Computational redesign of a minibinder against a DUF6922 domain-containing protein

The target is the DUF6922 domain-containing protein from Ignavibacteriota.

Target sequence: MRTFTQEEKDLLSPVFWEIDIDKIDKSDFDSHKKYVIERILQYGMTEHVSWMLKNFSENDITDAVKSSRIIDRRTANYWSLHYGINKNEILCFTKQSEMSNSMF

Starting binder, the first reference: SDEDEKEAEELIEEMKRVFAAFKAWVEKLREERPNLSEEEFKKELAKAKKKYRRGFSKLMPRAKELRQRDADAYKMIMEVVPRINKGTKAVLKQ

All structures and all stated effects on binding come from prediction models; none has been measured in the laboratory.

1. The first mutant carries p.Gln68Glu, in helix 2 of the binder. In the reference, Gln68 hydrogen-bonds to the target's Asp72. The replacement keeps nearly the same size but introduces a negative charge. Predicted affinity is essentially unchanged, and the starting design remains the reference. Glu68 now lies close to Asp72, which carries the same charge, while forming a salt bridge with the target's Arg74. The likely reading is that repulsion and attraction roughly cancel.

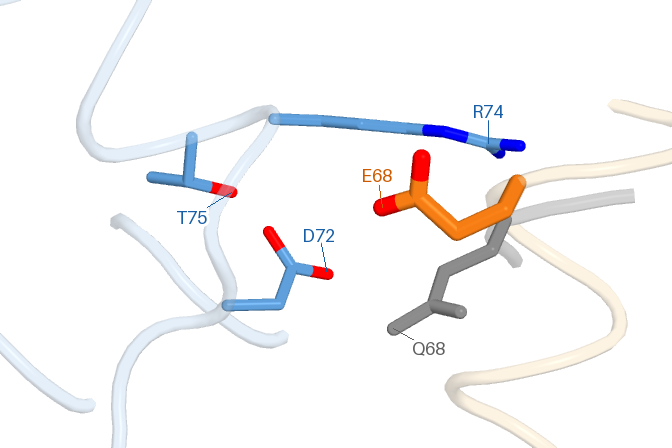
Close-up of p.Gln68Glu in the binder (old side chain gray, new one orange), with target residues Asp72, Arg74 and Thr75 in blue. Each close-up shows one of several predicted models, with close polar atoms joined by dashes; the description keeps to bonds found in a majority of the models.

2. The next mutant carries p.Tyr74Gln, in helix 3. The binder's Tyr74 packs on Tyr43 and Met45 of the target, and its side chain hydrogen-bonds to the backbone of Tyr43. Glutamine is still polar but has no aromatic ring. The replacement is predicted to weaken binding severely, so the reference stands. The model no longer places the binder with confidence, and no new contacts can be read from it. Loss of the ring's broad nonpolar surface is a plausible cause.

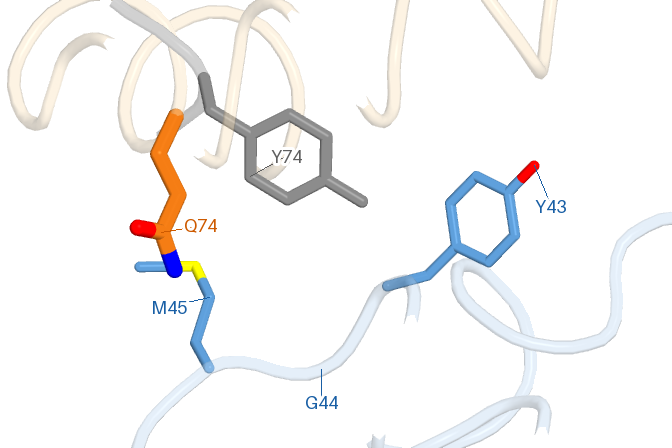
Close-up of p.Tyr74Gln, laid onto the earlier design's pose, with target residues Tyr43, Gly44 and Met45.

3. Four replacements in helix 3 are combined here: p.Tyr74Thr + p.Val81Tyr + p.Pro82Glu + p.Lys86Tyr. Tyr74 has the contacts described above, Val81 and Pro82 both pack on the target's Pro14, and Lys86 has no steady contact with the target. The combination is computed to be highly unfavorable, and the reference is kept. Again the binding pose is uncertain. Threonine, like glutamine, lacks the aromatic ring of Tyr74, which may contribute, but the four effects cannot be separated.

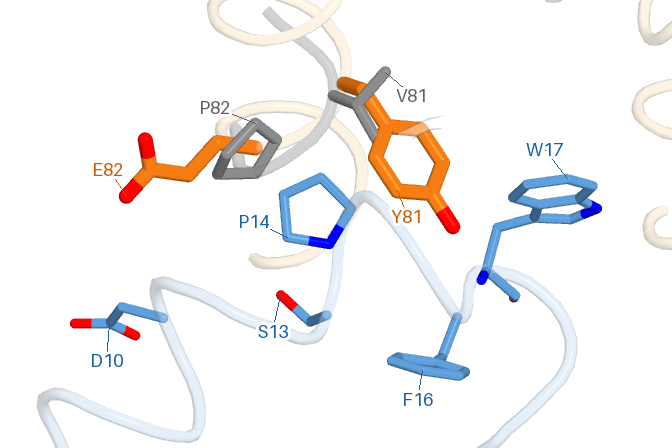
Close-up of p.Val81Tyr and p.Pro82Glu, laid onto the earlier design's pose, with target residues Asp10, Ser13, Pro14, Phe16 and Trp17.

4. This mutant carries p.Asn85Met, towards the end of helix 3. Asn85 makes only marginal contact with the target's Ser13 and Pro14. Methionine is longer and nonpolar. The replacement is predicted to strengthen binding, and the mutant becomes the new reference. Met85 now packs against Ser13. A larger nonpolar side chain probably covers this part of the target better than the short, polar asparagine did.

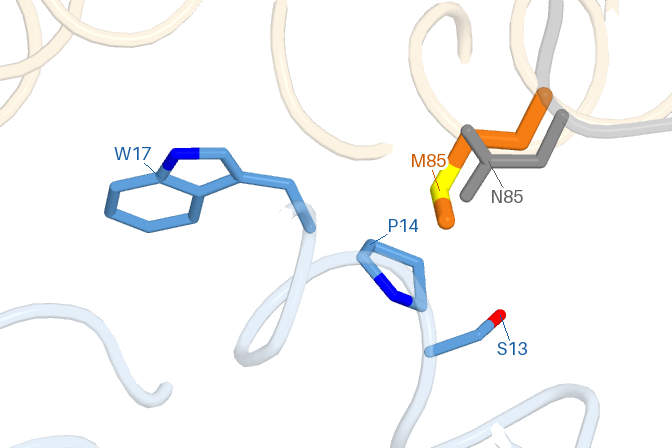
Close-up of p.Asn85Met, with target residues Ser13, Pro14 and Trp17.

5. Also in helix 3, p.Thr88Val exchanges a polar side chain for a nonpolar one of similar size. Thr88 has no steady contact with the target. Predicted affinity increases, and Val88 is carried forward in the new reference. Val88 itself still touches nothing on the target. The visible changes lie nearby: the binder's Met85 now also packs on Trp17, and its Lys89 gains a salt bridge with Asp20. The direct contacts of residue 88 therefore do not explain the gain; any effect it has on the interface must be indirect.

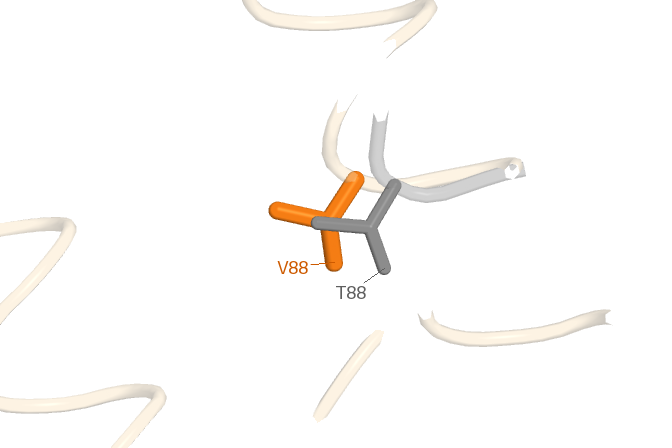
Close-up of p.Thr88Val, where no target residue is close enough to be drawn.

6. The next mutant combines p.Arg53Gln in helix 2 with p.Tyr74Glu + p.Lys75Met + p.Met85Tyr in helix 3. In the reference, Arg53 grazes the target's Glu18, Tyr74 holds Tyr43 and Met45, Lys75 packs on Met45, and Met85 packs on Ser13 and Trp17. Together the replacements are predicted to weaken binding greatly, and the reference does not change. No reliable pose is obtained. Tyr74 is once more replaced by a residue without a ring, a plausible contributor, though the other three replacements cannot be cleared.

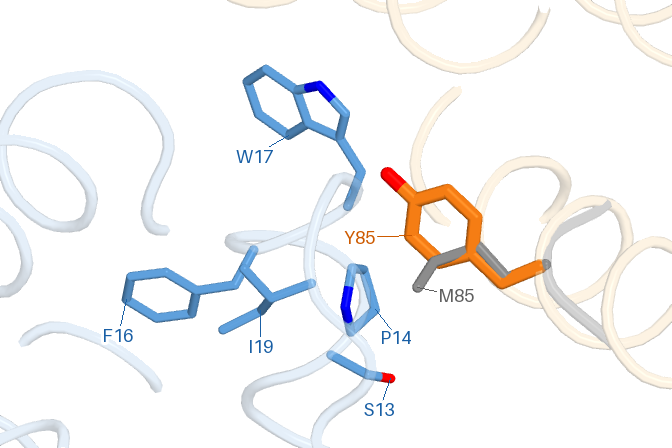
Close-up of p.Met85Tyr, laid onto the earlier design's pose, with target residues Ser13, Pro14, Phe16, Trp17 and Ile19.

7. Here p.Met60Tyr is tested alone in helix 2. Met60 packs between the target's Trp17 and Tyr43, both aromatic. Tyrosine would bring a third ring and a hydroxyl group. Predicted affinity falls sharply, and Met60 is retained. On paper the contacts look no poorer: Tyr60 still packs on Trp17 and Tyr43, and adds a hydrogen bond to the backbone of Pro14. They do not account for the result. One possibility is that the bulkier, stiffer ring fits this site less comfortably than the flexible methionine.

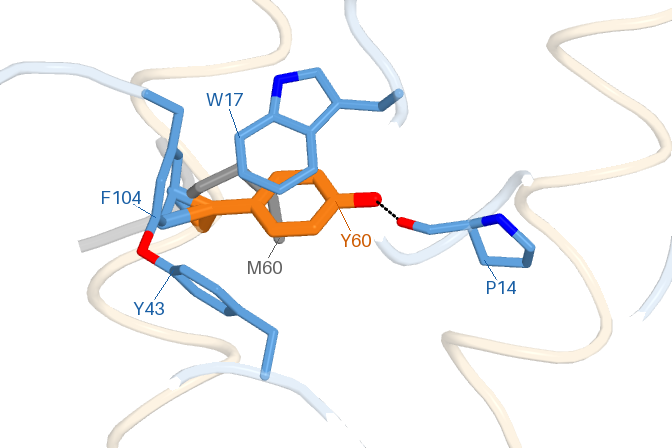
Close-up of p.Met60Tyr, with target residues Pro14, Trp17, Tyr43 and Phe104.

8. The same exchange is made in helix 3 with p.Met78Tyr. Met78 packs on three nonpolar target residues, Pro14, Val15 and Met45. The replacement is computed to be strongly unfavorable, and the reference stays in place. The model gives no dependable placement for the mutant, so Tyr78 has no contacts to compare. Tyrosine's extra bulk and its polar hydroxyl may both suit this nonpolar site badly.

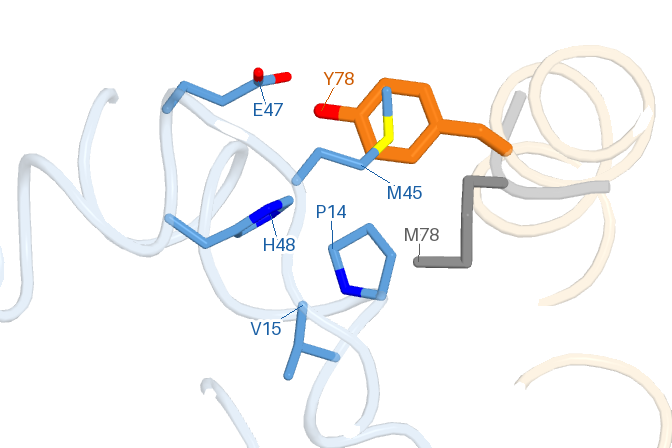
Close-up of p.Met78Tyr, laid onto the earlier design's pose, with target residues Pro14, Val15, Met45, Glu47 and His48.

9. This mutant joins p.Arg53Asn + p.Pro61Asp in helix 2 with p.Pro82Ala + p.Lys93Arg in helix 3. Arg53 and Pro61 only graze the target, at Glu18 and Tyr43 respectively; Pro82 packs on Pro14, and Lys93 makes no steady contact. The combination is predicted to boost binding, and all four replacements enter the new reference. Asn53 packs on Glu18, Asp61 hydrogen-bonds to Tyr43, Ala82 keeps the packing on Pro14, and Arg93 forms a salt bridge with Asp22. The binder's Ser57 also gains a hydrogen bond to Glu18. In exchange, Lys64 no longer packs on Gln42, Gln68 loses its hydrogen bond to Asp72, and Met85 leaves Ser13. The new polar and charged contacts may outweigh these losses, but no single replacement can be credited.

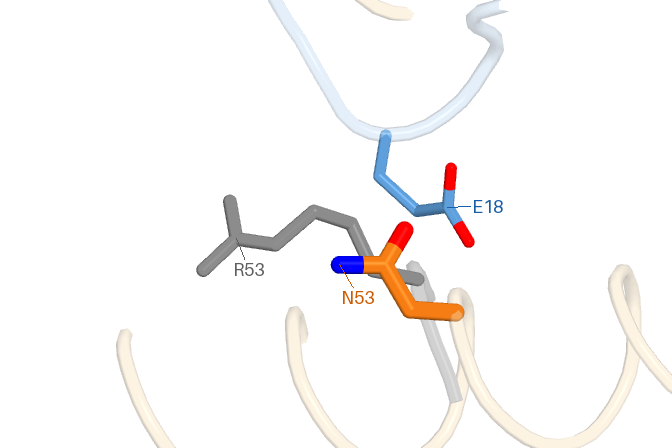
Close-up of p.Arg53Asn, with target residue Glu18.

10. Four nonpolar contact residues change together: p.Phe56Trp + p.Met60Arg in helix 2 and p.Met78Val + p.Ala82Phe in helix 3. Phe56 packs on the target's Trp17, Met60 on Trp17 and Tyr43, Met78 on Pro14, Val15 and Met45, and Ala82 on Pro14. The mutant is predicted to bind far more weakly, and the reference is unchanged. Its pose is not confidently predicted. Placing a charged arginine where Met60 meets two aromatic residues is one likely problem, but the changes in size at the other positions may matter as much.

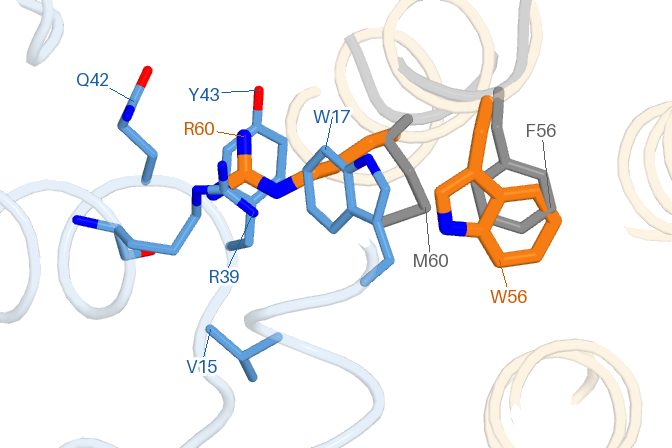
Close-up of p.Met60Arg and p.Phe56Trp, laid onto the earlier design's pose, with target residues Val15, Trp17, Arg39, Gln42 and Tyr43.

11. In helix 3, p.Lys75Ala removes most of a long, charged side chain. The binder's Lys75 packs on the target's Met45. Predicted affinity stays about level, and the reference keeps its lysine. Ala75 has only slight contact with Met45, while the binder's Gln68 gains a hydrogen bond to the target's Thr75. The packing from Lys75 apparently contributes little, or its loss is offset elsewhere.

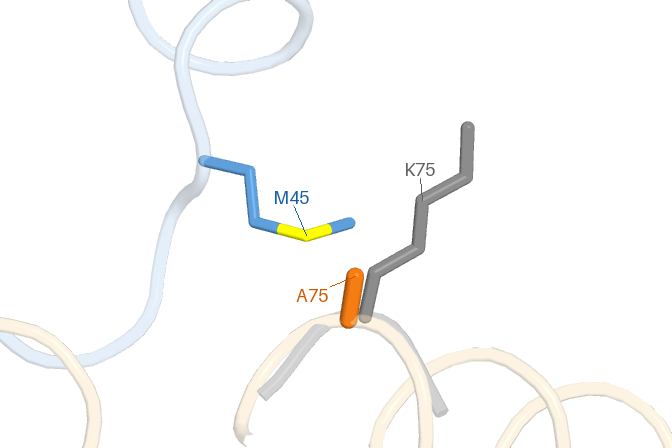
Close-up of p.Lys75Ala, with target residue Met45.

12. The replacement p.Tyr74Gln returns, now in the improved reference. As before, Tyr74 packs on the target's Tyr43 and Met45 and hydrogen-bonds to the backbone of Tyr43. Binding is again predicted to weaken severely, and Tyr74 stays. This time the contacts can be read. Gln74 keeps the hydrogen bond and the packing on Met45 but loses the packing on Tyr43. Lys64 regains packing on Gln42 and Gln68 its hydrogen bond to Asp72, whereas Arg67 loses one to the backbone of Gln42. The hydrogen bond at position 74 is evidently not enough by itself; the aromatic ring seems to matter.

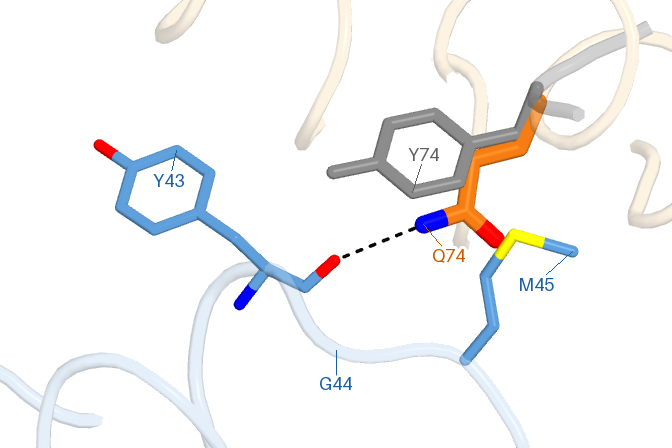
Close-up of p.Tyr74Gln in the later reference, with target residues Tyr43, Gly44 and Met45.

13. A small change in helix 2, p.Ser57Thr, adds one methyl group and keeps the hydroxyl. Ser57 hydrogen-bonds to the target's Trp17 and Glu18 and packs on Trp17. The replacement is computed to be neutral, and serine remains in the reference. Thr57 keeps both contacts with Trp17 but not the hydrogen bond to Glu18, and the binder's Lys64 loses its hydrogen bond to Gln42. That these losses cost so little suggests that neither bond is critical in the model.

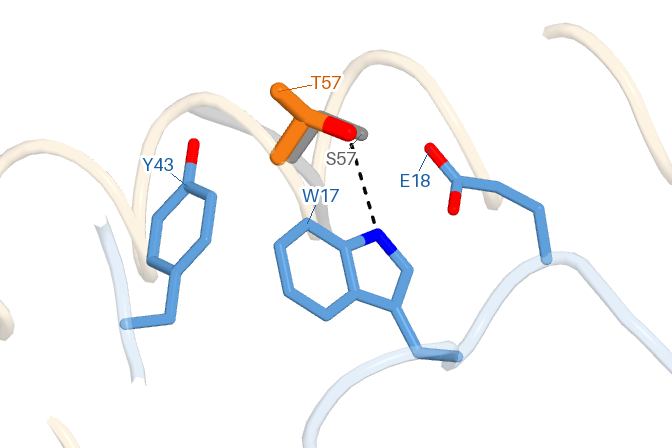
Close-up of p.Ser57Thr, with target residues Trp17, Glu18 and Tyr43.

14. The next combination is p.Arg30Asn in helix 1 with p.Ser57Thr + p.Lys64Arg + p.Arg67Phe in helix 2. Arg30 makes no steady contact. Ser57 contacts Trp17 and Glu18; Lys64 hydrogen-bonds to Gln42 and packs on Tyr43. Arg67 hydrogen-bonds to the backbone of Leu41, Gln42 and Gly44, and packs on Gln42 and Tyr43. Predicted affinity decreases clearly, and the reference is retained. Phe67 packs on Gly44 and Met45 instead, and its nonpolar side chain cannot replace the lost hydrogen bonds. This is a reasonable suspect, since p.Ser57Thr alone is neutral, but the combination does not prove it.

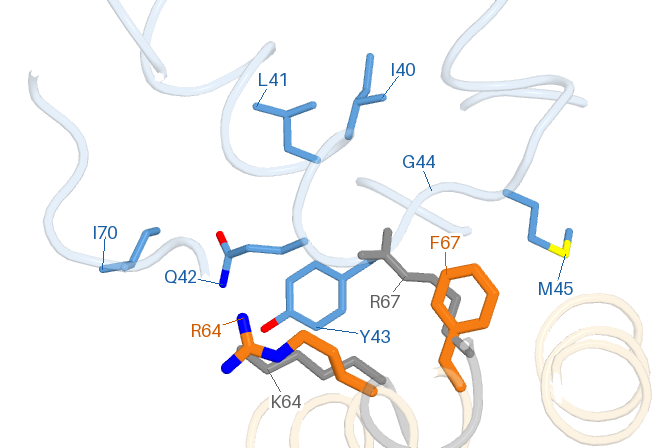
Close-up of p.Arg67Phe and p.Lys64Arg, with target residues Ile40, Leu41, Gln42, Tyr43, Gly44, Met45 and Ile70.

15. In helix 3, p.Met85Phe substitutes one nonpolar side chain for another. Met85 packs on the target's Trp17. The replacement is predicted to diminish binding greatly, and methionine is kept. Phe85 packs on Ser13 rather than Trp17, and the binder's Met78 loses its packing on Val15. Nonpolar character alone is therefore not sufficient here; the rigid ring probably fits less well than methionine's flexible chain.

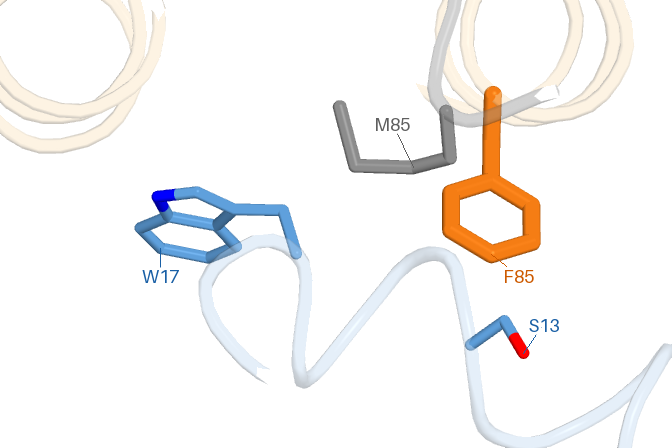
Close-up of p.Met85Phe, with target residues Ser13 and Trp17.

16. The replacement p.Lys64Arg, seen earlier in a combination, is now tested alone. Lys64, in helix 2, hydrogen-bonds to the target's Gln42 and packs on Tyr43. Predicted affinity barely moves, and lysine stays in the reference. Arg64 packs on both Gln42 and Tyr43 without the hydrogen bond, while Gln68 regains its bond to Asp72. Both side chains are long and positively charged, which probably makes them interchangeable. In mutant 14, suspicion thus shifts further towards p.Arg67Phe, although p.Arg30Asn remains untested alone.

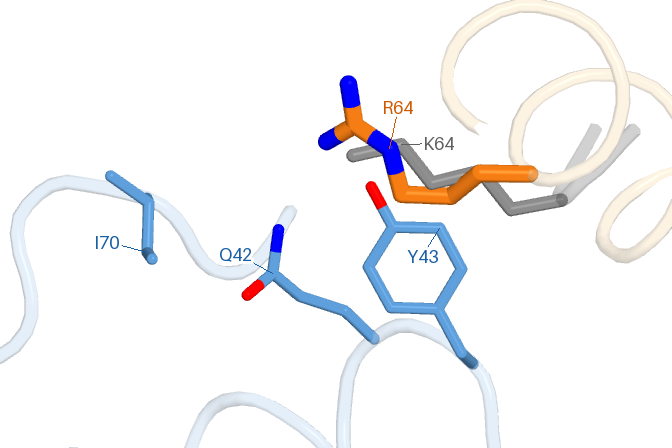
Close-up of p.Lys64Arg, with target residues Gln42, Tyr43 and Ile70.

17. Near the end of helix 3, p.Lys89Gln removes a positive charge. Lys89 forms a salt bridge with the target's Asp22. The mutant is predicted to bind about as well as the reference, which is left as it is. Gln89 only skims Ser13, Asp20, Ile21 and Asp22. Elsewhere, Met85 packs on Ser13 and the binder's Lys86 forms a salt bridge with Asp10. These gains may compensate for the lost charge pair.

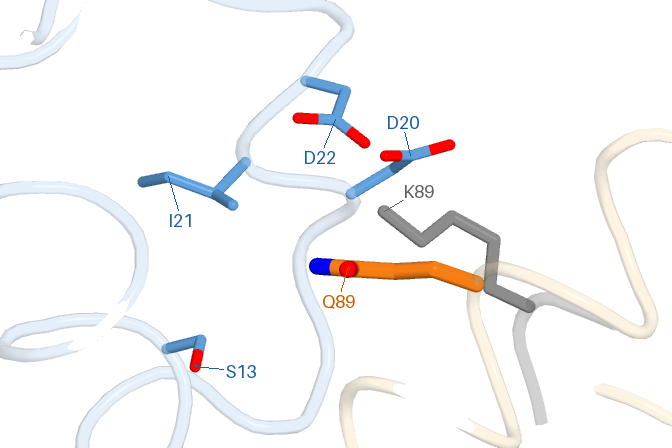
Close-up of p.Lys89Gln, with target residues Ser13, Asp20, Ile21 and Asp22.

18. This mutant combines p.Phe56Val + p.Asp61Val in helix 2 with p.Met78Glu + p.Val81Trp in helix 3. Phe56 packs on the target's Trp17, Asp61 hydrogen-bonds to Tyr43, Met78 packs on Pro14, Val15 and Met45, and Val81 packs on Pro14. The combination is computed to be highly unfavorable, and the reference is not replaced. The binder adopts a different pose: Val56 packs on Pro14, Val61 has no steady contact, and Glu78 and Trp81 both pack on Trp17. Glu78 also lies near the target's Glu18, where like charges should repel. That may add to the penalty, but the shared change of pose prevents any finer assignment.

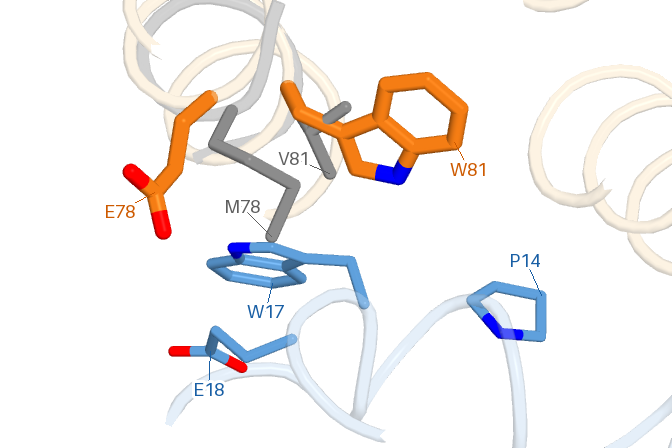
Close-up of p.Met78Glu and p.Val81Trp, with the old binder laid onto the new pose and target residues Pro14, Trp17 and Glu18.

The best design overall is therefore the reference established by mutant 9, which combines p.Arg53Asn, p.Pro61Asp, p.Pro82Ala, p.Asn85Met, p.Thr88Val and p.Lys93Arg. Its predicted affinity is far higher than that of the starting binder.

Final binder: SDEDEKEAEELIEEMKRVFAAFKAWVEKLREERPNLSEEEFKKELAKAKKKYNRGFSKLMDRAKELRQRDADAYKMIMEVVARIMKGVKAVLRQ

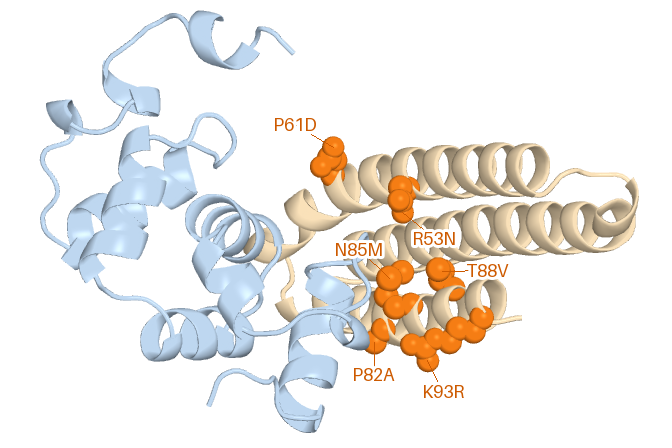
The whole final complex, with the target in pale blue, the binder in pale orange and the side chains that differ from the start shown as orange spheres.

What this target wants from a binder

The predictions favor a nonpolar, well-fitted core with polar contacts around it. Position 74 calls for tyrosine: glutamine fails alone in two backgrounds, even when the hydrogen bond survives, and threonine and glutamate appear only in failed combinations. Positions 60, 78 and 85 favor methionine, facing the target's Trp17 and Tyr43, its Pro14, Val15 and Met45, and its Trp17, respectively. Tyrosine at 60 or 78 and phenylalanine at 85 are each strongly unfavorable, so added aromatic bulk is best avoided there.

Phe56 against Trp17 and Arg67 along the backbone of residues 41 to 44 also look worth keeping, but they were changed only within combinations. The same doubt covers Asn53, Asp61, Ala82 and Arg93, which are favorable as a group. Valine at 88 is favorable without touching the target.

Other positions are forgiving. Single replacements at 57, 64, 68, 75 and 89 leave predicted affinity about level, so they offer room for variation. Acidic residues deserve care near the target's Glu18 and Asp72, whereas basic ones can pair with Asp20 and Asp22.